Side-chain substitutions in a nanobody against a bacterial tail protein

The target is a tail protein from a Gammaproteobacteria bacterium, possibly a single domain of it: MTGPNLVVRGWPYVHVTADTQVKASKGILHSVVLNGLTTAGDLTIYDSLTEGAPVIAVLHLDVTTSISVQPVTFIYDCQFNTGLYAGFDNTLAADLTFMVG

The starting nanobody, numbered sequentially along its chain, is: EVQLVESGGGLVQAGGSLRLSCAASGFTISDYYSTWYRQAPGKEREWVAAIKRSGGTLYADSVKGRFTISRDNSKNTVYLQMNSLKPEDTAVYYCNVQNVTAYGVGEEYWGQGTQVTVSS

Folding the sequences together gives this model.
């Protein structure tokens, strides 16, 4: 049986390296993976189409002496009602993957 | 204990001005993403202005050019200067702050709210 009974085997993803409208409508934020960090700074995750509010999280991404976790995964498993926007601030240079549905 | 306390609300005629204050105690407010929200009776809470940890400021379209958010780190306080007030600005105004705590656990604090009433 095919069609509407297909099982989604993984989360849709969006690769993010700068300020990005990750999704333009409501959905679920499963996780954010930090693939690499070039310059420390802030990642702000918004339930919004643009920067503003409400804010889901403000992450202070910094260089760490720990090398046991690379990449680093942030699990959210939360709903967002307007959209999902990723904002880079405080000189942040990072490579991220958002898993969203 | 940690607290956020809003003040500066009141009754004002249309075209008037008010300055709201959000004083933080128990933590350093400049470490936080700070947002002013408002909620009118029967309406959903909406954001109006935000100030980032970096000091960058953001405004909702409905208040751009009339409201100014600022932060005084020496007083551990975030302000909202509201000019050219309109009856539709009538609401309870809330201060919100968010940050990532140690071990990656997020922190969020809300104030109690301060009433702003704009008469026509």
């Amino acid at each position: 049986m095919t069609g509407p009974n297909l099982v989604v085997r993984g989360w849709p993803y969006v690769h993010v390296t700068a300020d990005t409208q990750v999704k333009a409508s409501k959905g679920i934020l499963h996780s954010v993976v930090l693939n690499g960090l070039t310059t420390a700074g802030d990642l702000t995750i918004y339930d919004s189409l643009t920067e503003g509010a409400p804010v889901i999280a403000v992450l202070h991404l910094d260089v760490t002496t720990s090398i046991s976790v690379q990449p680093v995964t942030f699990i959210y498993d939360c709903q967002f009602n307007t959209g999902l926007y990723a904002g880079f601030d405080n000189t942040l240079a990072a490579d991220l993957t958002f898993m969203v549905g | 204990e940690v607290q956020l306390v809003e003040s500066g609300g009141g009754l004002v005629q249309a075209g008037g001005s008010l300055r709201l204050s959000c004083a933080a105690s128990g933590f350093t407010i400049s470490d936080y993403y700070s947002t002013w929200y408002r909620q009118a009776p029967g309406k959903e809470r909406e954001w109006v202005a935000a100030i980032k940890r970096s000091g960058g400021t953001l405004y909702a379209d409905s208040v751009k050019g009339r409201f100014t958010i600022s932060r005084d780190n020496s007083k551990n306080t975030v302000y909202l200067q509201m000019n050219s007030l309109k009856p539709e600005d009538t609401a309870v105004y809330y201060c919100n702050v968010q940050n990532v705590t140690a071990y990656g656990v997020g922190e969020e604090y809300w104030g109690q709210g301060t009433q702003v009433t704009v008469s026509s």

All structures and binding effects described here are computed, and experiments might show something different.

The variant Arg53Asp/Ser54Asn/Leu58Ile, with all its changes in CDR2, is predicted to weaken binding. The nanobody's Arg53 forms a salt bridge with target Asp42 and a hydrogen bond with target His60. Aspartate keeps the bond to His60 but brings a negative charge close to Asp42, which is probably unfavorable. Asn54 bonds to target Asp42 where serine bonded to Asp89, and Ile58 adds target Gly52 to leucine's contact with Glu51. The pose also shifts, separating the nanobody's Tyr33 from target Thr44 and Tyr46, so the cost may be spread across the interface. The starting design remains the current lead.

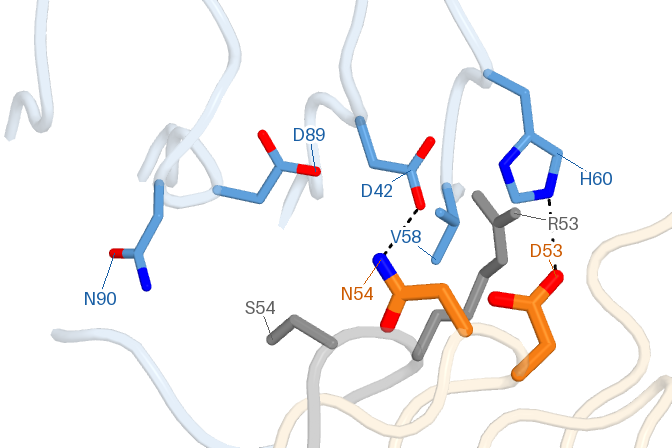
Arg53Asp and Ser54Asn near target Asp42, His60 and Asp89, with old side chains in gray, new ones in orange and target residues in blue. Dashes in these pictures mark polar contacts in a single prediction; the text follows the consensus of the predictions, so the two can differ.

With Ser30Arg/Ser54Arg/Tyr103Pro, predicted affinity increases. In CDR2, Arg54 replaces serine's hydrogen bond to target Asp89 with salt bridges to both Asp42 and Asp89, a natural use of a long, positive side chain. In CDR3, Pro103 rests against target Tyr76, whereas tyrosine had no lasting contact. The backbone of nanobody Thr101 also gains a hydrogen bond to Tyr76, while Asn99 loses its bond to target His60. Position 30, in CDR1, makes no consistent contact before or after. The individual contributions cannot be separated here, and all three substitutions pass into the current lead.

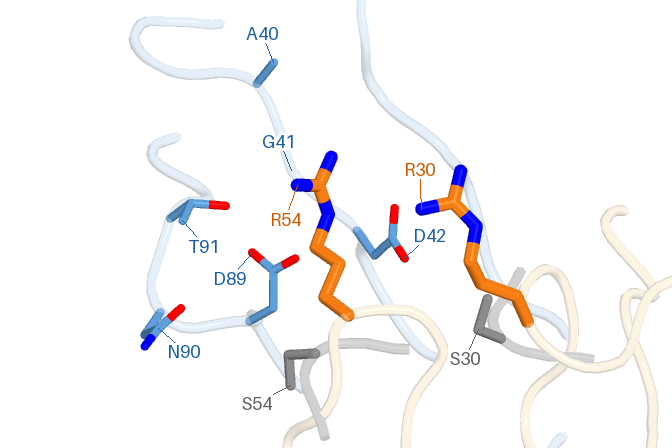
Ser54Arg and Ser30Arg, shown with target Gly41, Asp42, Asp89 and Thr91.

Arg53Leu/Arg54Ser/Leu58Tyr is predicted to weaken binding greatly, and the nanobody can no longer be placed reliably on the target. The variant removes both CDR2 arginines that pair with the target's aspartates, and puts a bulkier ring where Leu58 meets target Glu51. Lost charge pairing is a plausible cause, though the ring may contribute. The current lead is kept.

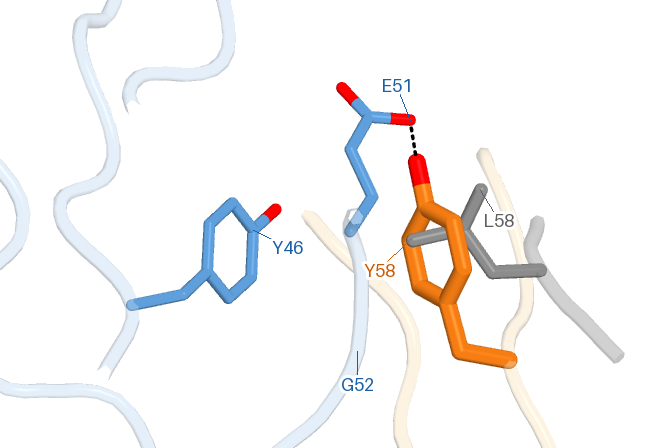
Leu58Tyr, shown with target Tyr46, Glu51 and Gly52.

Predicted affinity is much lower for Tyr33Lys/Arg54Lys/Leu58Asn, which has no dependable binding geometry. In the current lead, Tyr33 of CDR1 lies against target Thr44, Tyr46, Val55 and Val58, and hydrogen-bonds to Tyr46 and the backbone of Gly52. Lysine would bring a charge and no ring to this largely nonpolar patch. Lys54 keeps arginine's charge but lacks its broad bonding group, and Asn58 offers less nonpolar surface than leucine. Any of these could matter, and none is retained.

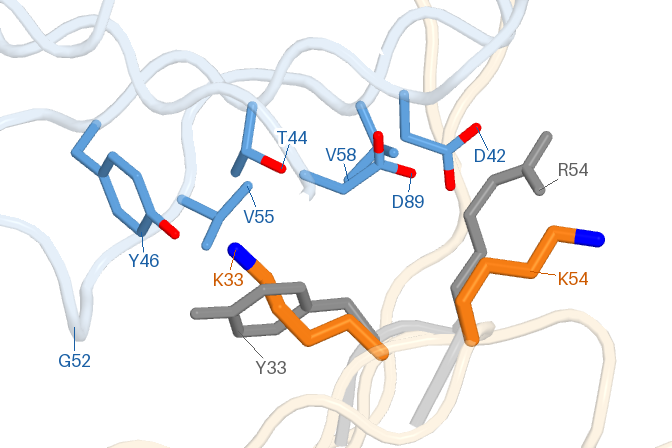
Tyr33Lys and Arg54Lys laid onto the earlier design's pose, among target Asp42, Thr44, Tyr46, Val55, Val58 and Asp89.

For Arg53Ser/Leu58Asn/Gln98Val, predicted affinity drops steeply and the pose becomes uncertain. Serine is probably too short to reach target His60 as Arg53 does, and Asn58 again replaces the leucine beside target Glu51. In CDR3, Gln98 touches target Val55 and hydrogen-bonds to its backbone, a bond that a valine side chain cannot make. With several sites disturbed at once, no single cause stands out. The current lead is unchanged.

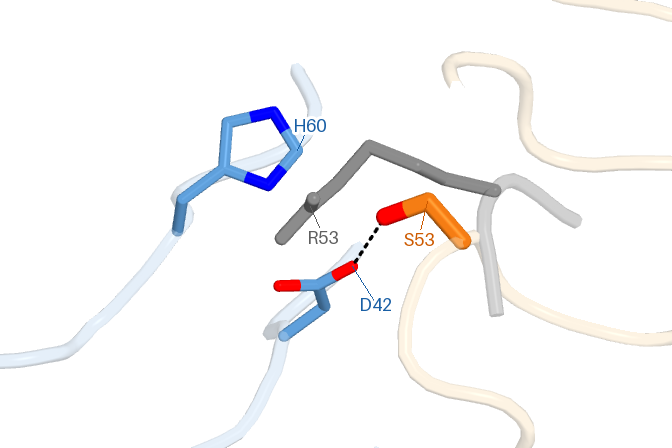
Arg53Ser beside target Asp42 and His60.

The single substitution Tyr33Trp is predicted to weaken binding. Tryptophan covers the same target residues as tyrosine, Thr44, Tyr46, Val55 and Val58, but loses the hydrogen bonds to Tyr46 and the Gly52 backbone. Elsewhere, nanobody Gln98 loses its packing against target Val55, while Ala102 gains contact with target Tyr76. A larger ring apparently does not compensate for the missing polar bonds, and Tyr33 stays.

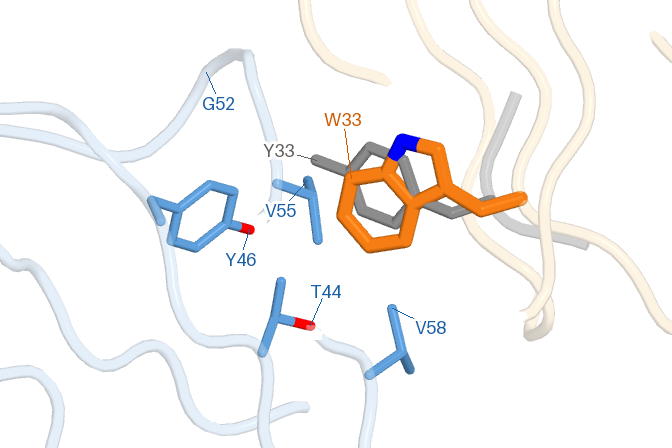
Tyr33Trp among target Thr44, Tyr46, Gly52, Val55 and Val58.

Predicted affinity is higher with Arg53Met. The nanobody gives up this position's salt bridge to target Asp42 and its hydrogen bond to His60, and methionine instead lies against target Val58 and His60. Its flexible, nonpolar chain seems to suit that surface. Since the neighboring Arg54 already pairs with Asp42, a second arginine may have added little while being costly to strip of water. Met53 joins the current lead.

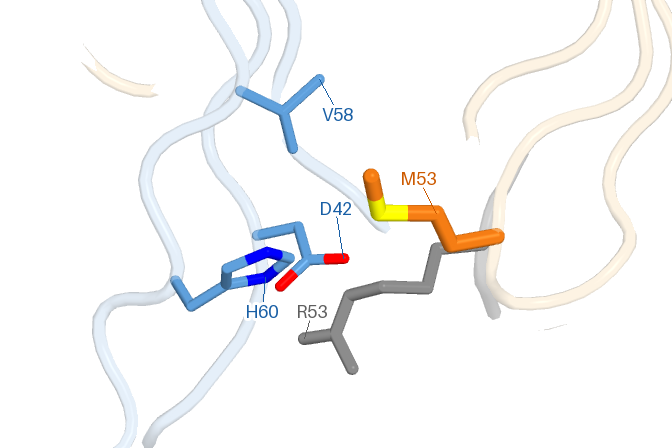
Arg53Met next to target Asp42, Val58 and His60.

Ala50Gln/Gln98Ala/Ala102Leu brings a large decrease in predicted affinity, leaving the complex poorly defined. In the current lead, Ala50 of CDR2 just grazes target Gly52, and Ala102 of CDR3 brushes target Ala57 and Tyr76. Light contact need not mean spare room, and larger side chains could crowd either site. Ala98 also cannot make glutamine's hydrogen bond to the backbone of target Val55. The variant is set aside.

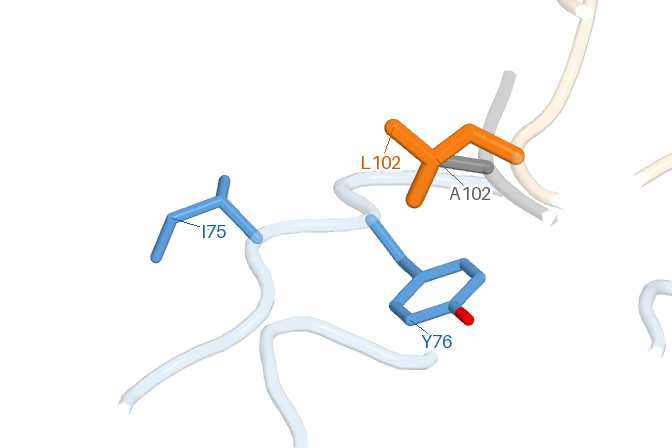
Ala102Leu near target Ile75 and Tyr76.

Thr35Leu/Lys52Asn/Met53Leu is predicted to weaken binding severely, and no credible pose emerges. Asparagine removes the charge that lets the nanobody's Lys52 form a salt bridge with target Glu51. Leu35 adds bulk where threonine skims target Ala53, and the branched Leu53 may fit target Val58 and His60 less well than methionine. These explanations remain entangled, and the current lead stands.

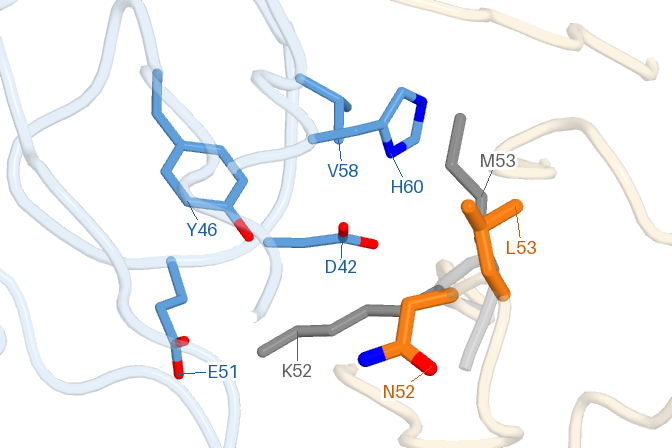
Lys52Asn and Met53Leu laid onto the earlier design's pose, with target Asp42, Glu51, Val58 and His60.

Pro103Tyr restores the starting residue at this position, and predicted affinity decreases sharply. Proline's contact with target Tyr76 disappears, and tyrosine finds no stable partner. The nanobody's Val100 settles against target Val55, Ala57 and Val58, but Tyr33 loses target Thr44 and Val58, and Gln98 loses its bond to the Val55 backbone. Such widespread changes suggest that proline, which restricts the backbone, helps hold CDR3 in a shape that supports the rest of the interface. Pro103 is retained.

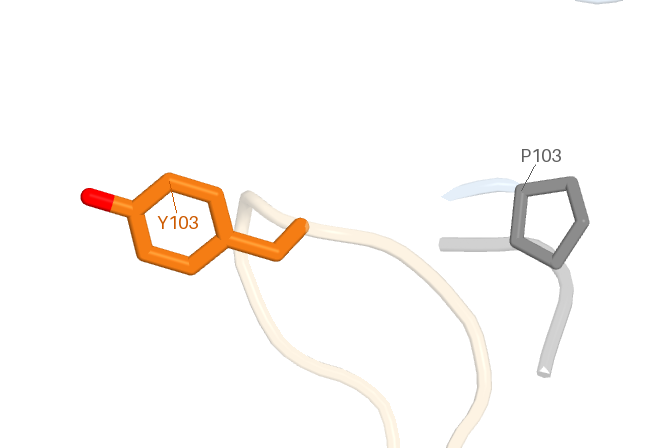
Pro103Tyr with the old binder laid onto the new pose, where no target residue is close enough to be drawn.

With Tyr33Trp/Met53Phe/Ala102Val, predicted affinity is far lower and the nanobody's placement is unresolved. Trp33 on its own already forfeits the hydrogen bonds to target Tyr46 and Gly52. Here a rigid ring also replaces methionine beside target Val58 and His60, and a branched side chain replaces alanine near target Tyr76. The combined bulk may be more than the surface can accommodate. None of the substitutions is carried forward.

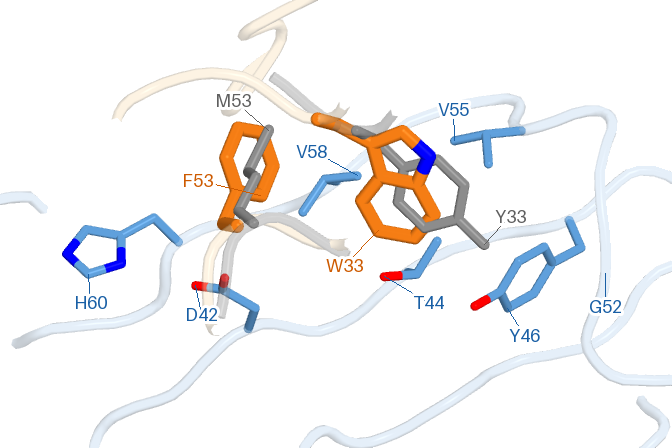
Tyr33Trp and Met53Phe with target Thr44, Tyr46, Val55, Val58 and His60.

Tyr33Phe, which removes only a hydroxyl group, is predicted to weaken binding. The ring still meets target Tyr46, Val55 and Val58, but the hydrogen bonds to Tyr46 and the Gly52 backbone are gone, as is the contact with Thr44. A new contact between nanobody Leu58 and target Tyr46 does not make up the difference. Together with the tryptophan result, this suggests that the site rewards tyrosine's hydroxyl as well as its ring. The current lead keeps Tyr33.

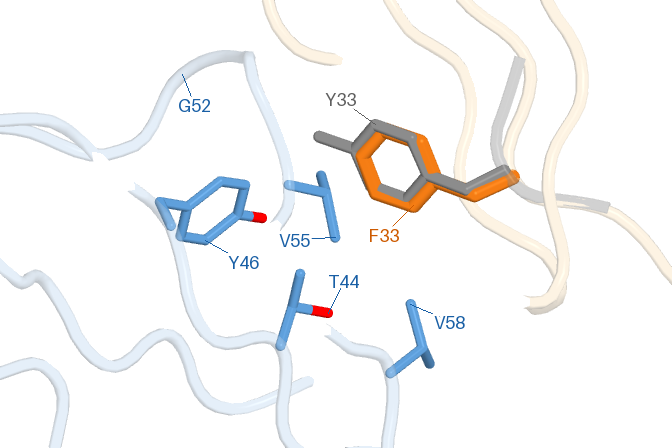
Tyr33Phe among target Thr44, Tyr46, Gly52, Val55 and Val58.

Predicted affinity falls a long way with Leu58Arg. Locally the exchange looks attractive: arginine keeps leucine's contact with target Glu51, forms salt bridges with Glu51 and Asp19, and bonds to the backbone of target Phe88. The nanobody's Lys52 and the Met53 backbone gain contacts too. However, Tyr33 loses its bond to target Gly52, Met53 leaves target Val58, and Arg54 no longer lies against target Asp42. The new charge pairs may be drawing the nanobody out of a better overall fit, so Leu58 stays.

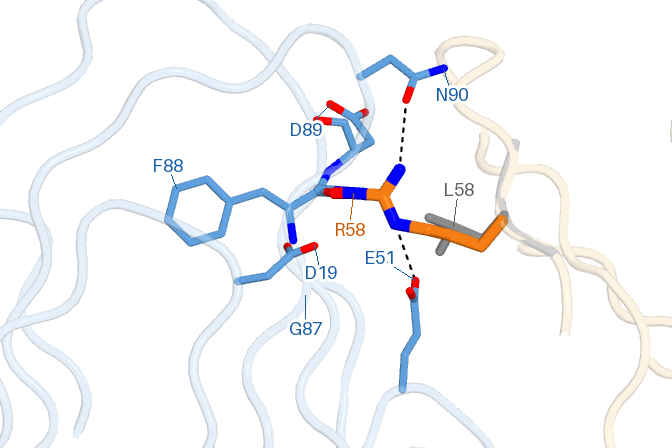
Leu58Arg with the old binder laid onto the new pose, showing target Asp19, Glu51, Phe88 and Asp89.

Pro103Val is predicted to weaken binding substantially. Although valine is nonpolar and close to proline in size, it does not keep the contact with target Tyr76. The nanobody's Val100 gains contact with target Ala57 but loses its backbone-to-backbone hydrogen bond with target Val58, and the Thr101 backbone loses its bond to Tyr76. As with tyrosine, the effects extend beyond position 103, again pointing to a role for proline in shaping the loop. Proline remains in the current lead.

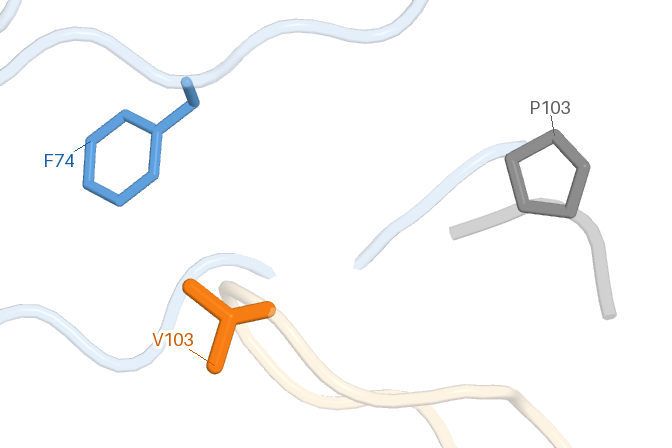
Pro103Val with the old binder laid onto the new pose, showing target Phe74.

Ala102Ser leaves predicted affinity essentially unchanged. Alanine makes only glancing contact with target Ala57 and Tyr76, and serine likewise just reaches Tyr76, with no new hydrogen bond. This CDR3 position seems to accept a small side chain whether polar or not. With nothing gained, the current lead keeps alanine.

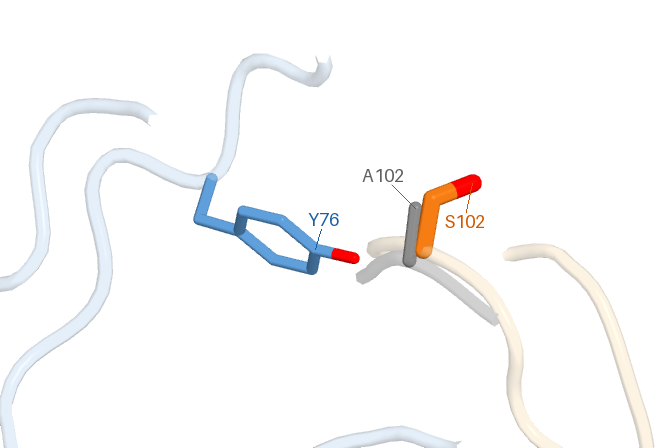
Ala102Ser beside target Tyr76.

For Tyr32Arg/Val100Tyr/Pro103Phe, predicted affinity is greatly reduced and no trustworthy arrangement of the complex is found. Tyr32, in CDR1, has no persistent target contact, so the contacts say little about its replacement. In CDR3, large rings replace both Val100, whose backbone pairs with target Val58, and the proline beside target Tyr76. Losing proline could be enough, given the single substitutions there, but the other changes may add to the effect. The current lead is kept.

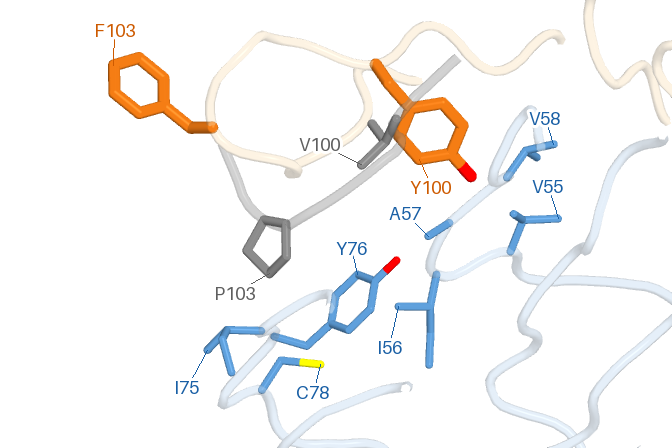
Val100Tyr and Pro103Phe with target Val55, Ala57, Val58, Ile75 and Tyr76.

Tyr33His/Leu58Gln/Val100Ile is predicted to weaken binding markedly, and the pose is again uncertain. Histidine's smaller ring probably cannot both cover target Val55 and Val58 and reach tyrosine's hydrogen-bond partners. Gln58 adds polarity beside target Glu51, and Ile100 enlarges a residue whose backbone bonds to target Val58. Their separate effects are unknown, and none is adopted.

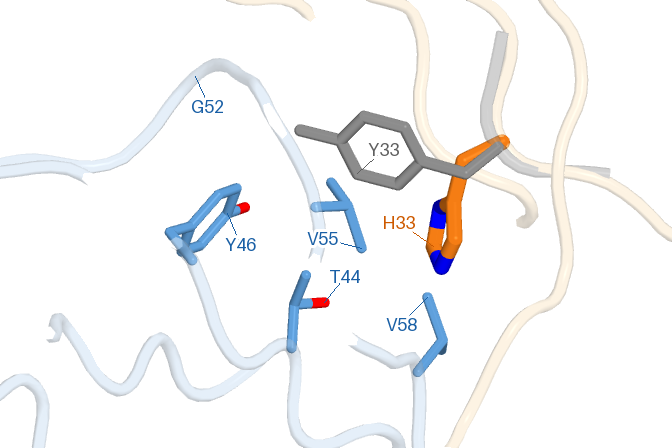
Tyr33His laid onto the earlier design's pose, among target Thr44, Tyr46, Gly52, Val55 and Val58.

The best design overall carries Ser30Arg/Arg53Met/Ser54Arg/Tyr103Pro. Its predicted affinity is much higher than that of the starting nanobody, although the modelled interface is only moderately certain. Its sequence is: EVQLVESGGGLVQAGGSLRLSCAASGFTIRDYYSTWYRQAPGKEREWVAAIKMRGGTLYADSVKGRFTISRDNSKNTVYLQMNSLKPEDTAVYYCNVQNVTAPGVGEEYWGQGTQVTVSS

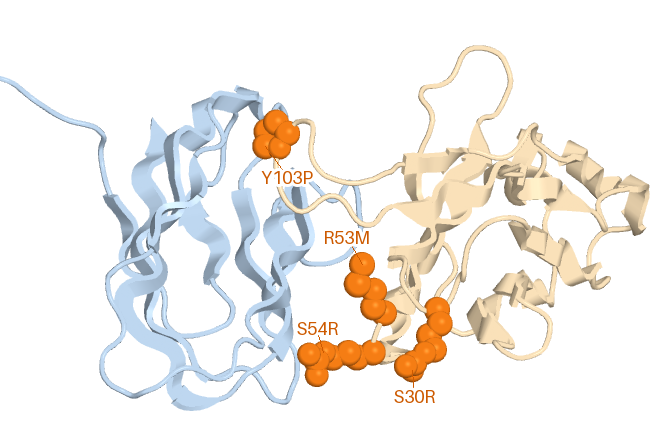
The whole final complex, with the target in pale blue, the nanobody in pale orange and side chains that differ from the start as orange spheres.

Against this target, the predictions favor tyrosine at nanobody position 33, where a ring covers target Thr44, Tyr46, Val55 and Val58 while hydrogen bonds reach Tyr46 and Gly52. They favor flexible, nonpolar methionine at 53 against target Val58 and His60, and proline at 103 beside target Tyr76, which appears to support the backbone bonds of Val100 and Thr101. Leucine is preferred to arginine at 58.

The best design also sets positive side chains against the target's acidic ones, Lys52 with Glu51 and Arg54 with Asp42 and Asp89. Its Gln98 and framework Trp47 bond to the target backbone at Val55 and Ala53, respectively. These residues look worth keeping, although none was changed on its own, and Arg30 has no evident role in contact. The predictions argue against other rings at 33, against replacing Pro103 and against adding salt bridges at the expense of the existing fit. More tentatively, they disfavor a negative charge near target Asp42 and extra bulk at nanobody positions 35, 50, 100 and 102.